Designing an antibody Fv against a bacterial plasmid stabilization protein

A phenylalanine projects from a helix of the target, a bacterial plasmid stabilization protein, and side chains from both the heavy chain (HC) and light chain (LC) of the starting antibody gather around its ring.

Target sequence: MLVEFIEPASLELDDAIEYYNLQSAGLGFNFFDEVLETINLISLFPAIWSPNSNNTRKAVLSKFPFNLIYTILEEKIFIIAVAHQHREPEYWIDRMKE

Starting design: VH: EVQLVESGGGLIQPGGSLRLSCAASGFLINLVKMSWVRQAPGKGLEWVSVIDKDGNTHYADSVKGRFTISRDNSKNTLYLQMSSLRAEDTAVYYCARGLLKSLNYWGQGTMVTVSS VL: DIQMTQSPFTLSASVGDRVTITCRASQSIGNNLNWYQQKPGKAPKLLIYAADKLMSGVPSRFSGSESGTDFTLTISSLQPEDFATYYCQQETNNIITFGQGTKVEIK

Computed backbone of the complex, before any changes:
Amino acid sequence: MLVEFIEPASLELDDAIEYYNLQSAGLGFNFFDEVLETINLISLFPAIWSPNSNNTRKAVLSKFPFNLIYTILEEKIFIIAVAHQHREPEYWIDRMKE
Amino acid sequence: EVQLVESGGGLIQPGGSLRLSCAASGFLINLVKMSWVRQAPGKGLEWVSVIDKDGNTHYADSVKGRFTISRDNSKNTLYLQMSSLRAEDTAVYYCARGLLKSLNYWGQGTMVTVSS
Amino acid sequence: DIQMTQSPFTLSASVGDRVTITCRASQSIGNNLNWYQQKPGKAPKLLIYAADKLMSGVPSRFSGSESGTDFTLTISSLQPEDFATYYCQQETNNIITFGQGTKVEIK
Repeated sequence: MLVEFIEPASLELDDAIEYYNLQSAGLGFNFFDEVLETINLISLFPAIWSPNSNNTRKAVLSKFPFNLIYTILEEKIFIIAVAHQHREPEYWIDRMKE
Repeated sequence: EVQLVESGGGLIQPGGSLRLSCAASGFLINLVKMSWVRQAPGKGLEWVSVIDKDGNTHYADSVKGRFTISRDNSKNTLYLQMSSLRAEDTAVYYCARGLLKSLNYWGQGTMVTVSS
Repeated sequence: DIQMTQSPFTLSASVGDRVTITCRASQSIGNNLNWYQQKPGKAPKLLIYAADKLMSGVPSRFSGSESGTDFTLTISSLQPEDFATYYCQQETNNIITFGQGTKVEIK
């Protein structure tokens, strides 16, 4: 199944990669690799993570305190948010209007 | 696990055509930049082409107009269509995954020999 | 296009030696310079990105530095597994160029 980022999620990804590379050499590469691995699992098994609210699902990264919020629409997967676990729940809700 | 597997190399006469394939697993190729890099026997690395997340393409001057990079996202496969091949195109061709202006994962390469 | 001039082309060294490889960019590239190691019959492996940042799992005997358009890869105490060819690489406006390579050989 094809996967795309919406623009706010793409910006969150870039920001998190930059943040981790500033913290430790190579850490942003490791973060990106886990994001890509997680999305690969979502593409093969779209329902692998439990339903969340508002027709979304929440994929939990194992090595980093981030979640990927995604939705399945018309046989396509959209990454709605690359969300730090400390963020307010559902801060991304207004992105679902698009 | 991330893997990149090139195929489609072989012996071809000058002026001929070949299409190289790079099958990716462990990630989706449309989410990253993907490049082709070649290495002639006993020589250094030469970048050939890139396709970015949006499908925009760029080429080295040595191959521009003769080579076309493309991808099939449903097969998670990168391609290099080579035409008007010359002896100087003889090389091992690698596909590579890009991040932060670097190439952080590479395939094993496939050999292309252009000889009469 | 930006040219990367790498030197030396070949370097003979013994285990325990300090090895220095240089790469010069034809114009300013900031810190956007990467170093790769390639062993015979293998694909290159990314060692250093952004001039001086080590990839995960790369031994601390490897280091990178920059001064203007001059970039240096240093191996502080050469080990048997470090005999390989090293390349520098940059990307500007989606165009990638590599240095010519430096083969580090056993003396």

That residue is target Phe29. The same helix carries nonpolar Phe32, Leu36 and Ile39, along with acidic Asp33. Binder residues are marked HC or LC, and numbering runs sequentially along each chain. Every structure and every effect on binding described here comes from computation, not experiment. Each round makes a swap in the parent, the best design so far.

1. Q: How would you characterise the effect of HC Leu100→Trp on binding? A: Very unfavourable: predicted binding suffers badly. In CDR-H3, the leucine rests against target Ile17 and Phe29. With tryptophan, the complex cannot be modelled reliably, so the new contacts are unknown. The double ring may be too bulky for this spot.

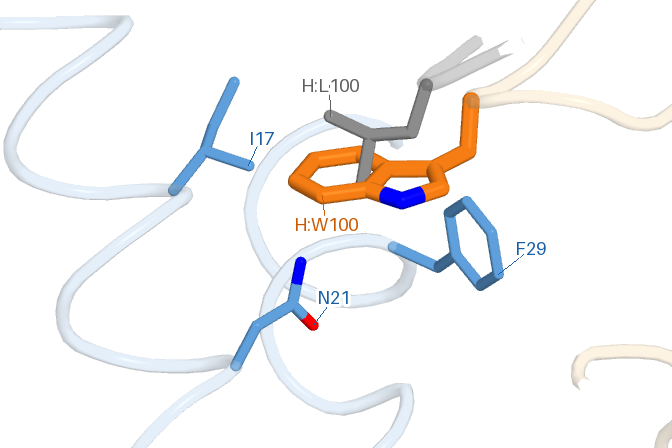
HC Leu100→Trp, with the old side chain in gray, the new one in orange, and target Ile17, Asn21 and Phe29 in blue. Here and below, any dashes link polar atoms that lie close in one sampled model; the text goes by what most predictions agree on, which may be fewer bonds.

2. Q: Suppose HC Asn30→Ile is introduced. What happens to binding? A: It is predicted to weaken greatly. This CDR-H1 asparagine hydrogen-bonds to the backbone of target Val3. An isoleucine side chain cannot make that bond, which may contribute, although the variant yields no dependable structure to check.

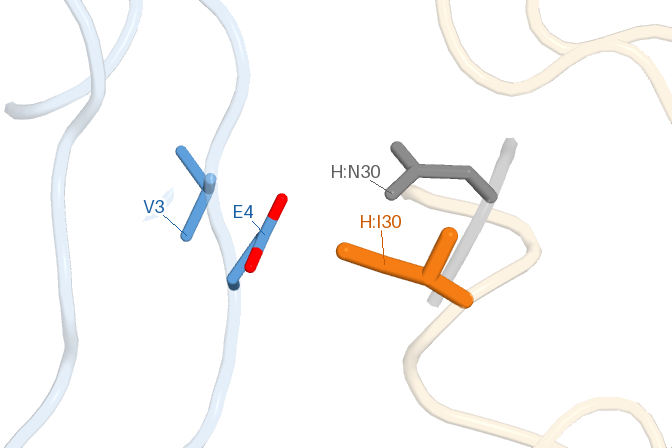
HC Asn30→Ile beside target Val3 and Glu4.

3. Q: Does HC Phe27→Ile improve binding? A: No, it makes computed binding worse. The CDR-H1 phenylalanine only grazes target Leu36 and Asn40, whereas isoleucine settles against Leu36. Among other gains, HC Lys53 forms a salt bridge with target Asp14, while HC Leu28 leaves target Ser43. These contacts do not explain the decline.

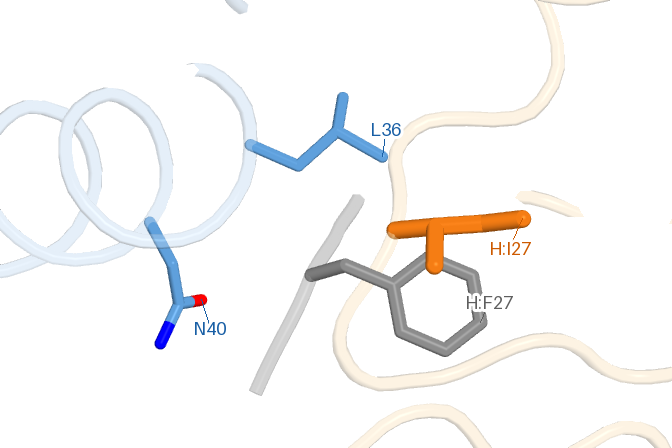
HC Phe27→Ile near target Leu36 and Asn40.

4. Q: Is HC Leu31→Tyr worth synthesizing for tighter binding? A: No, it is expected to bind far worse. This CDR-H1 leucine sits in a hydrophobic patch formed by target Phe5, Leu36 and Ile39. The tyrosine variant cannot be placed with confidence, perhaps because a long, rigid ring with a polar tip fits that patch poorly.

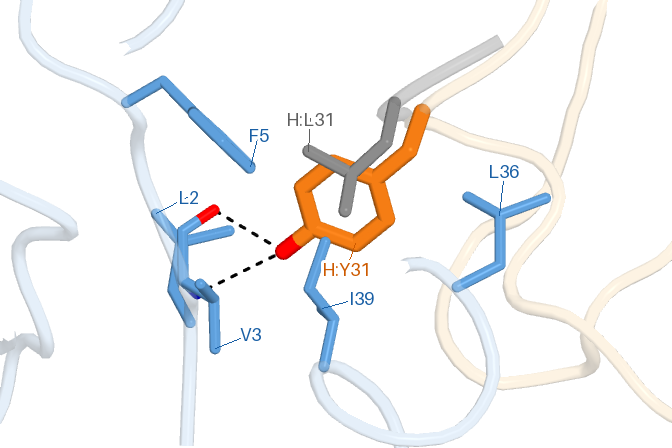
HC Leu31→Tyr among target Val3, Phe5, Leu36 and Ile39.

5. Q: What is the effect of HC Arg97→Asp? A: Neutral: modelled binding is essentially unaltered. The CDR-H3 arginine forms a salt bridge with target Asp33, while aspartate merely brushes target Phe32. Contacts shift elsewhere too: HC Phe27 and HC Leu31 gain packing on target Phe32, and the losses include the bond from HC Asn30 to target Val3. The new packing may offset what is lost. The parent stays.

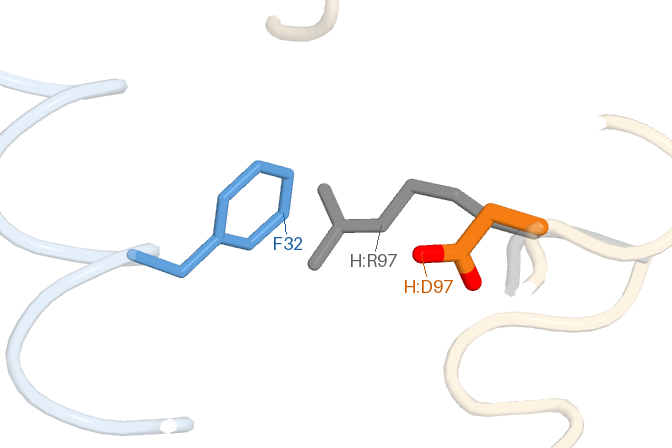
HC Arg97→Asp near target Phe32, with the old binder superimposed on the new pose.

6. Q: Suppose the swap is HC Arg97→Lys. What happens then? A: Little change in binding is predicted. Lysine keeps the positive charge but loses the bridge to target Asp33 and only skims target Leu36. Among other exchanges, the HC Gly26 backbone gains a hydrogen bond to target Asn40, and LC Tyr49 loses its bond to target Asn21. Arginine stays, though both replacements suggest that its salt bridge is dispensable.

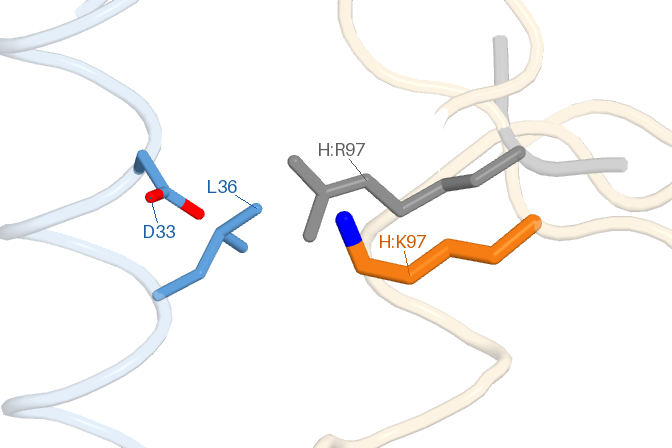
HC Arg97→Lys beside target Asp33 and Leu36.

7. Q: Does HC Leu99→Trp improve binding? A: No, it makes predicted binding much worse. The CDR-H3 leucine lies against target Phe29 and Phe32. No trustworthy bound arrangement emerges with tryptophan, whose broad indole may exceed the room beside those rings.

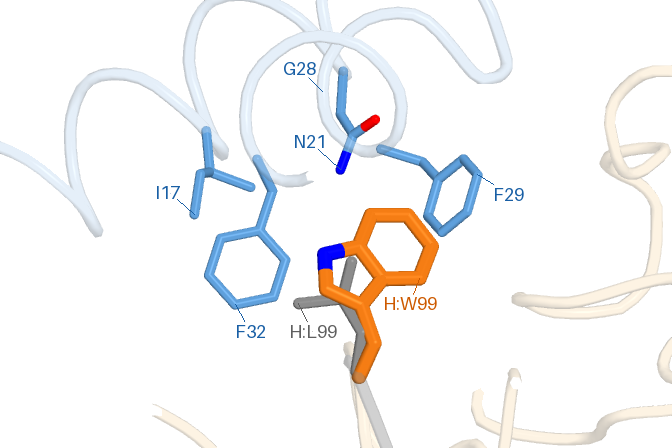
HC Leu99→Trp with target Ile17, Phe29 and Phe32.

8. Q: Is LC Ser56→Gln worth making if the goal is tighter binding? A: Yes, likely so: computed binding improves, and this becomes the parent. The short CDR-L2 serine scarcely reaches target Asn30. Glutamine hydrogen-bonds to that residue and to the backbone of target Ala25, and lies against target Gly26. Its extra length appears to bring a polar group within reach of the loop preceding the helix.

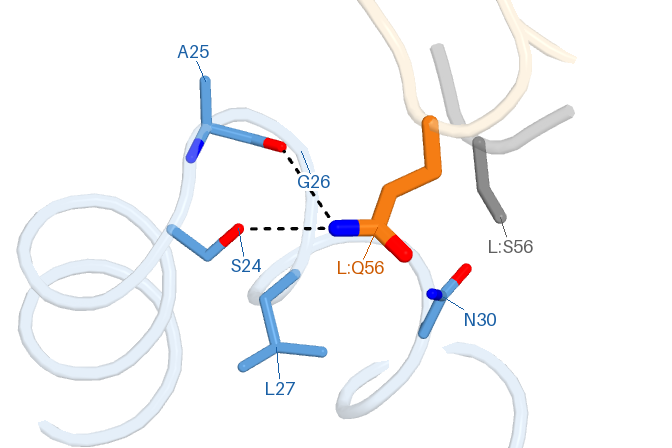
LC Ser56→Gln with target Ser24, Ala25, Gly26 and Asn30.

9. Q: How would you characterise HC Leu31→Ile? A: Unfavourable: predicted binding suffers. Both isomers touch target Phe5, Leu36 and Ile39, so the contacts offer no explanation. Together with the tyrosine result, this suggests that the patch is sensitive to side-chain shape, even to where the branch sits.

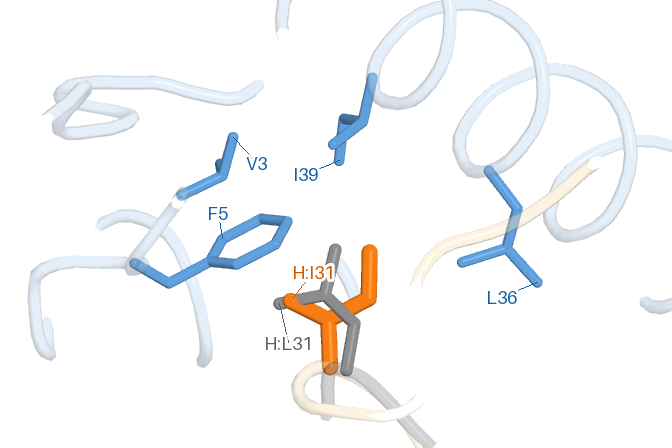
HC Leu31→Ile among target Val3, Phe5, Leu36 and Ile39.

10. Q: Suppose HC Leu99→Phe is introduced. How does binding respond? A: It is expected to improve, and the swap is carried forward. Phenylalanine keeps leucine's contacts with target Phe29 and Phe32 and also reaches target Ile17, although HC Phe27 loses packing against target Leu36. A single flat ring plausibly fills this nonpolar space more fully than leucine without the bulk of tryptophan.

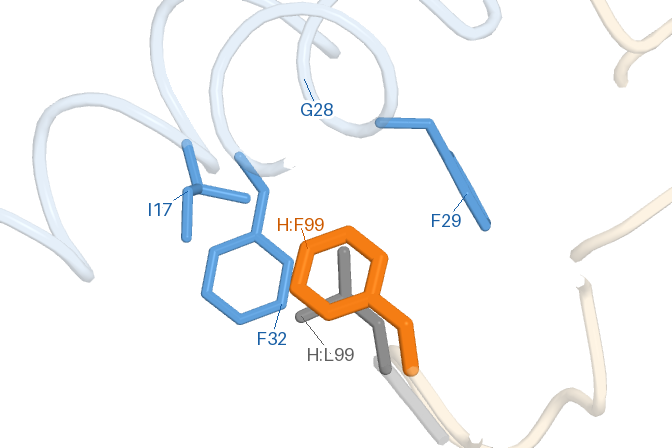
HC Leu99→Phe with target Ile17, Phe29 and Phe32.

11. Q: Does HC Phe27→Asp improve binding? A: No, modelled binding is far worse. Aspartate presses on target Leu36, which phenylalanine only grazes. Despite gains elsewhere, HC Leu28 leaves target Ser43, HC Val32 leaves target Leu36, and LC Gln56 loses its bond to target Ala25. Since isoleucine also fares poorly here, the ring may help shape CDR-H1, and a charge against a nonpolar surface may add a further cost.

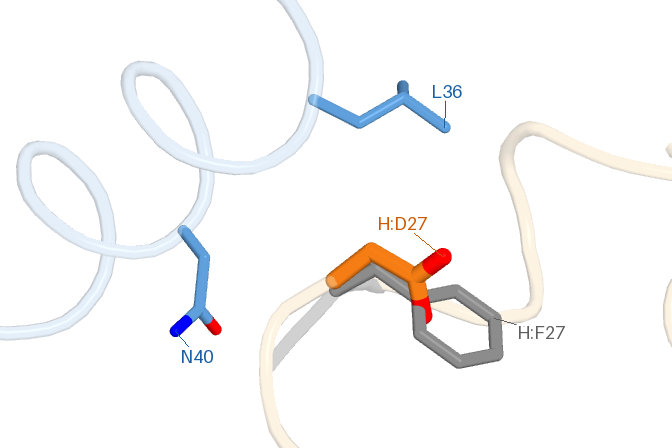
HC Phe27→Asp near target Leu36 and Asn40.

12. Q: Is HC Asn104→Asp worth synthesizing for a tighter binder? A: No, it is predicted to bind much worse. Both side chains touch target Phe29 from CDR-H3, but aspartate places a negative charge close to target Asp33, and HC Tyr105 loses its packing on that residue. With size nearly unchanged, repulsion between the carboxylates is the likely cause.

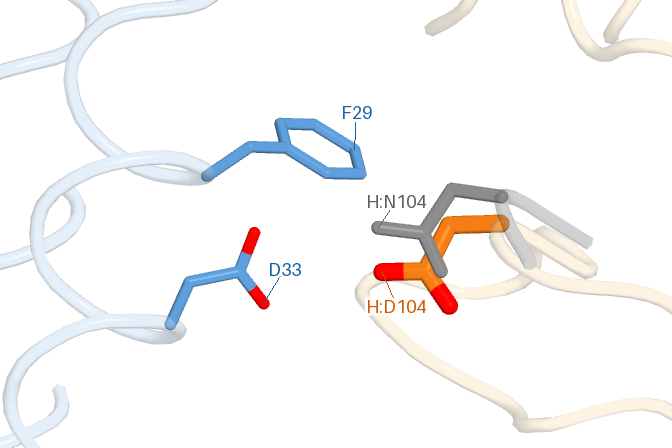
HC Asn104→Asp beside target Phe29 and Asp33.

13. Q: What is the effect of HC Phe99→Val? A: Strongly unfavourable: computed binding falls sharply. Valine still meets target Phe29 and Phe32 but no longer reaches target Ile17. HC Asn104 also stops packing against target Phe29, as does HC Tyr105 against target Asp33, and LC Gln56 loses its bond to target Ala25. Valine seems to underfill the space, loosening the surrounding interface.

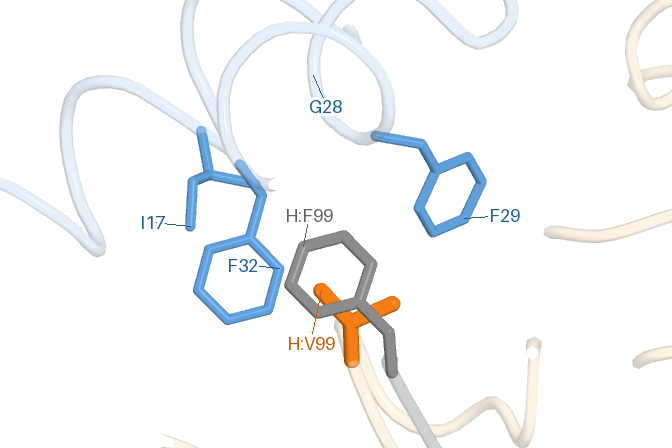
HC Phe99→Val with target Ile17, Phe29 and Phe32.

14. Q: Suppose the binder carries HC Tyr105→Asn. What happens to binding? A: It is expected to weaken. This CDR-H3 tyrosine both hydrogen-bonds to target Asp33 and leans against it, whereas asparagine makes only glancing contact. An amide can also donate a hydrogen bond, but this one is probably too short to deliver it.

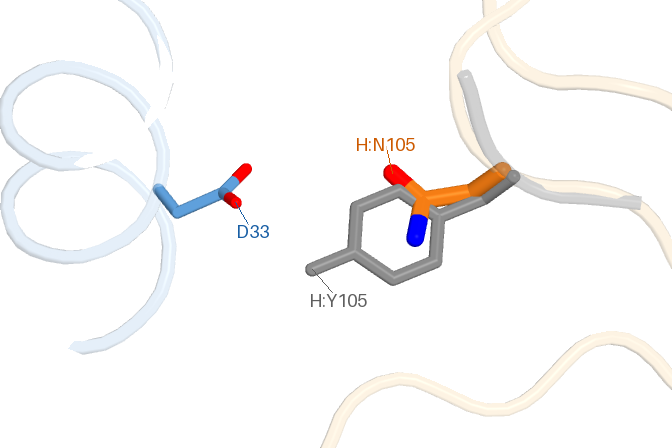
HC Tyr105→Asn beside target Asp33.

15. Q: Does HC Ser102→Thr improve binding? A: Yes, predicted binding improves, and the variant becomes the parent. The CDR-H3 serine hardly meets target Phe29, while threonine sits against it. Threonine keeps the hydroxyl and adds a methyl group, which plausibly closes a small gap beside the ring.

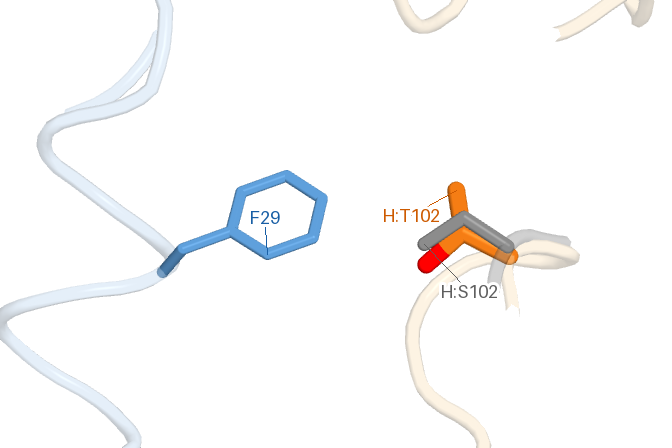
HC Ser102→Thr beside target Phe29.

16. Q: Is LC Ile95→Thr worth making for tighter binding? A: Probably not; modelled binding looks unchanged. Neither side chain makes lasting contact with the target from this CDR-L3 position, which is presumably why the added polarity matters little. The parent stays.

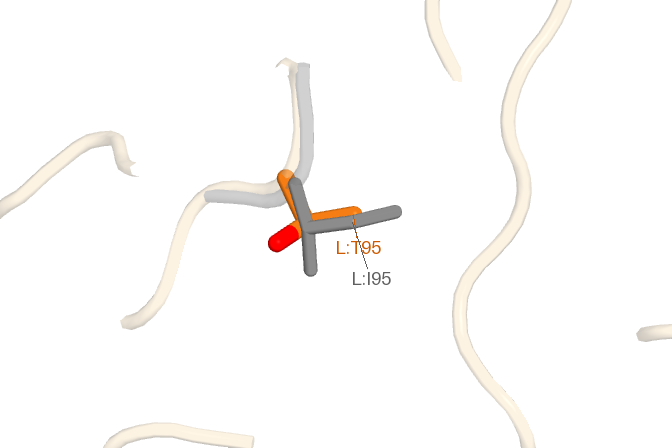
LC Ile95→Thr, with no target residue near enough to show.

17. Q: How would you characterise HC Gly26→Leu? A: Neutral: predicted binding is about the same. Glycine and leucine alike only skim target Leu36, Glu37 and Asn40 from CDR-H1, although neighbouring HC Phe27 gains packing on target Leu36. The added side chain apparently finds no pocket to fill, and the swap is not kept.

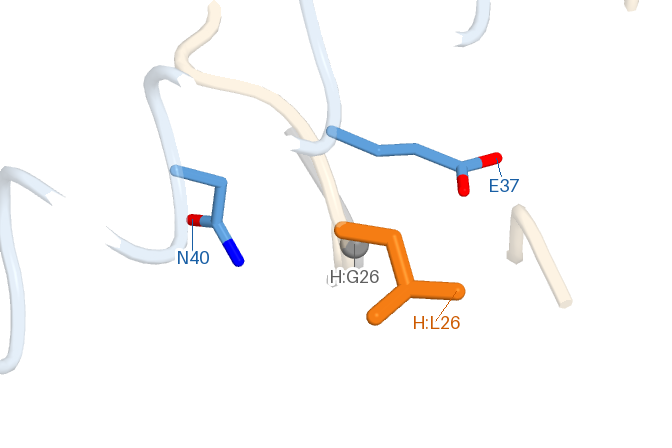
HC Gly26→Leu near target Glu37 and Asn40.

The best design overall carries LC Ser56→Gln / HC Leu99→Phe / HC Ser102→Thr. It is predicted to bind far better than the start, and its interface is modelled with confidence.

Final design: VH: EVQLVESGGGLIQPGGSLRLSCAASGFLINLVKMSWVRQAPGKGLEWVSVIDKDGNTHYADSVKGRFTISRDNSKNTLYLQMSSLRAEDTAVYYCARGFLKTLNYWGQGTMVTVSS VL: DIQMTQSPFTLSASVGDRVTITCRASQSIGNNLNWYQQKPGKAPKLLIYAADKLMQGVPSRFSGSESGTDFTLTISSLQPEDFATYYCQQETNNIITFGQGTKVEIK

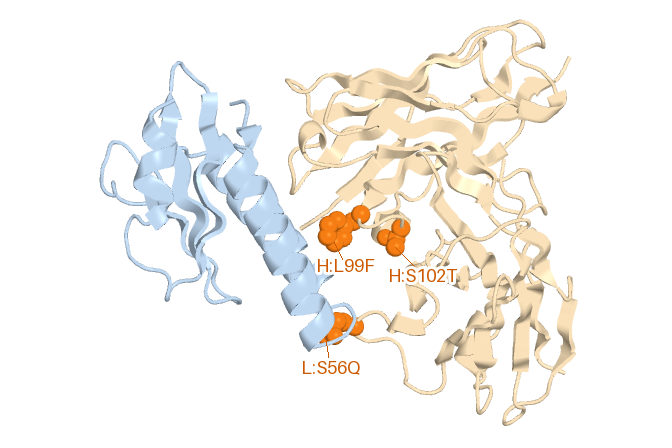
The final complex, with the target in pale blue, the binder in pale orange, and side chains that differ from the start as orange spheres.

The predictions favour a close fit around target Ile17, Phe29 and Phe32. That means phenylalanine at HC 99, ahead of leucine and well ahead of valine or tryptophan, with leucine at HC 100 and threonine at HC 102. LC Tyr49 and LC Met55 also enclose target Phe29, though neither is varied here. Further along the helix, leucine at HC 31 suits target Leu36 and Ile39, and phenylalanine is preferred at HC 27 despite its light contact.

Among polar positions, the predictions favour reach: glutamine at LC 56, which in the final model hydrogen-bonds to target Ser24 and the backbone of target Ala25, and tyrosine at HC 105 for target Asp33. Neutral asparagine suits HC 104, while the salt bridge from HC 97 appears optional. They disfavour tryptophan at HC 99 or 100, aspartate at HC 27 or 104, isoleucine at HC 27, 30 or 31, and tyrosine at HC 31.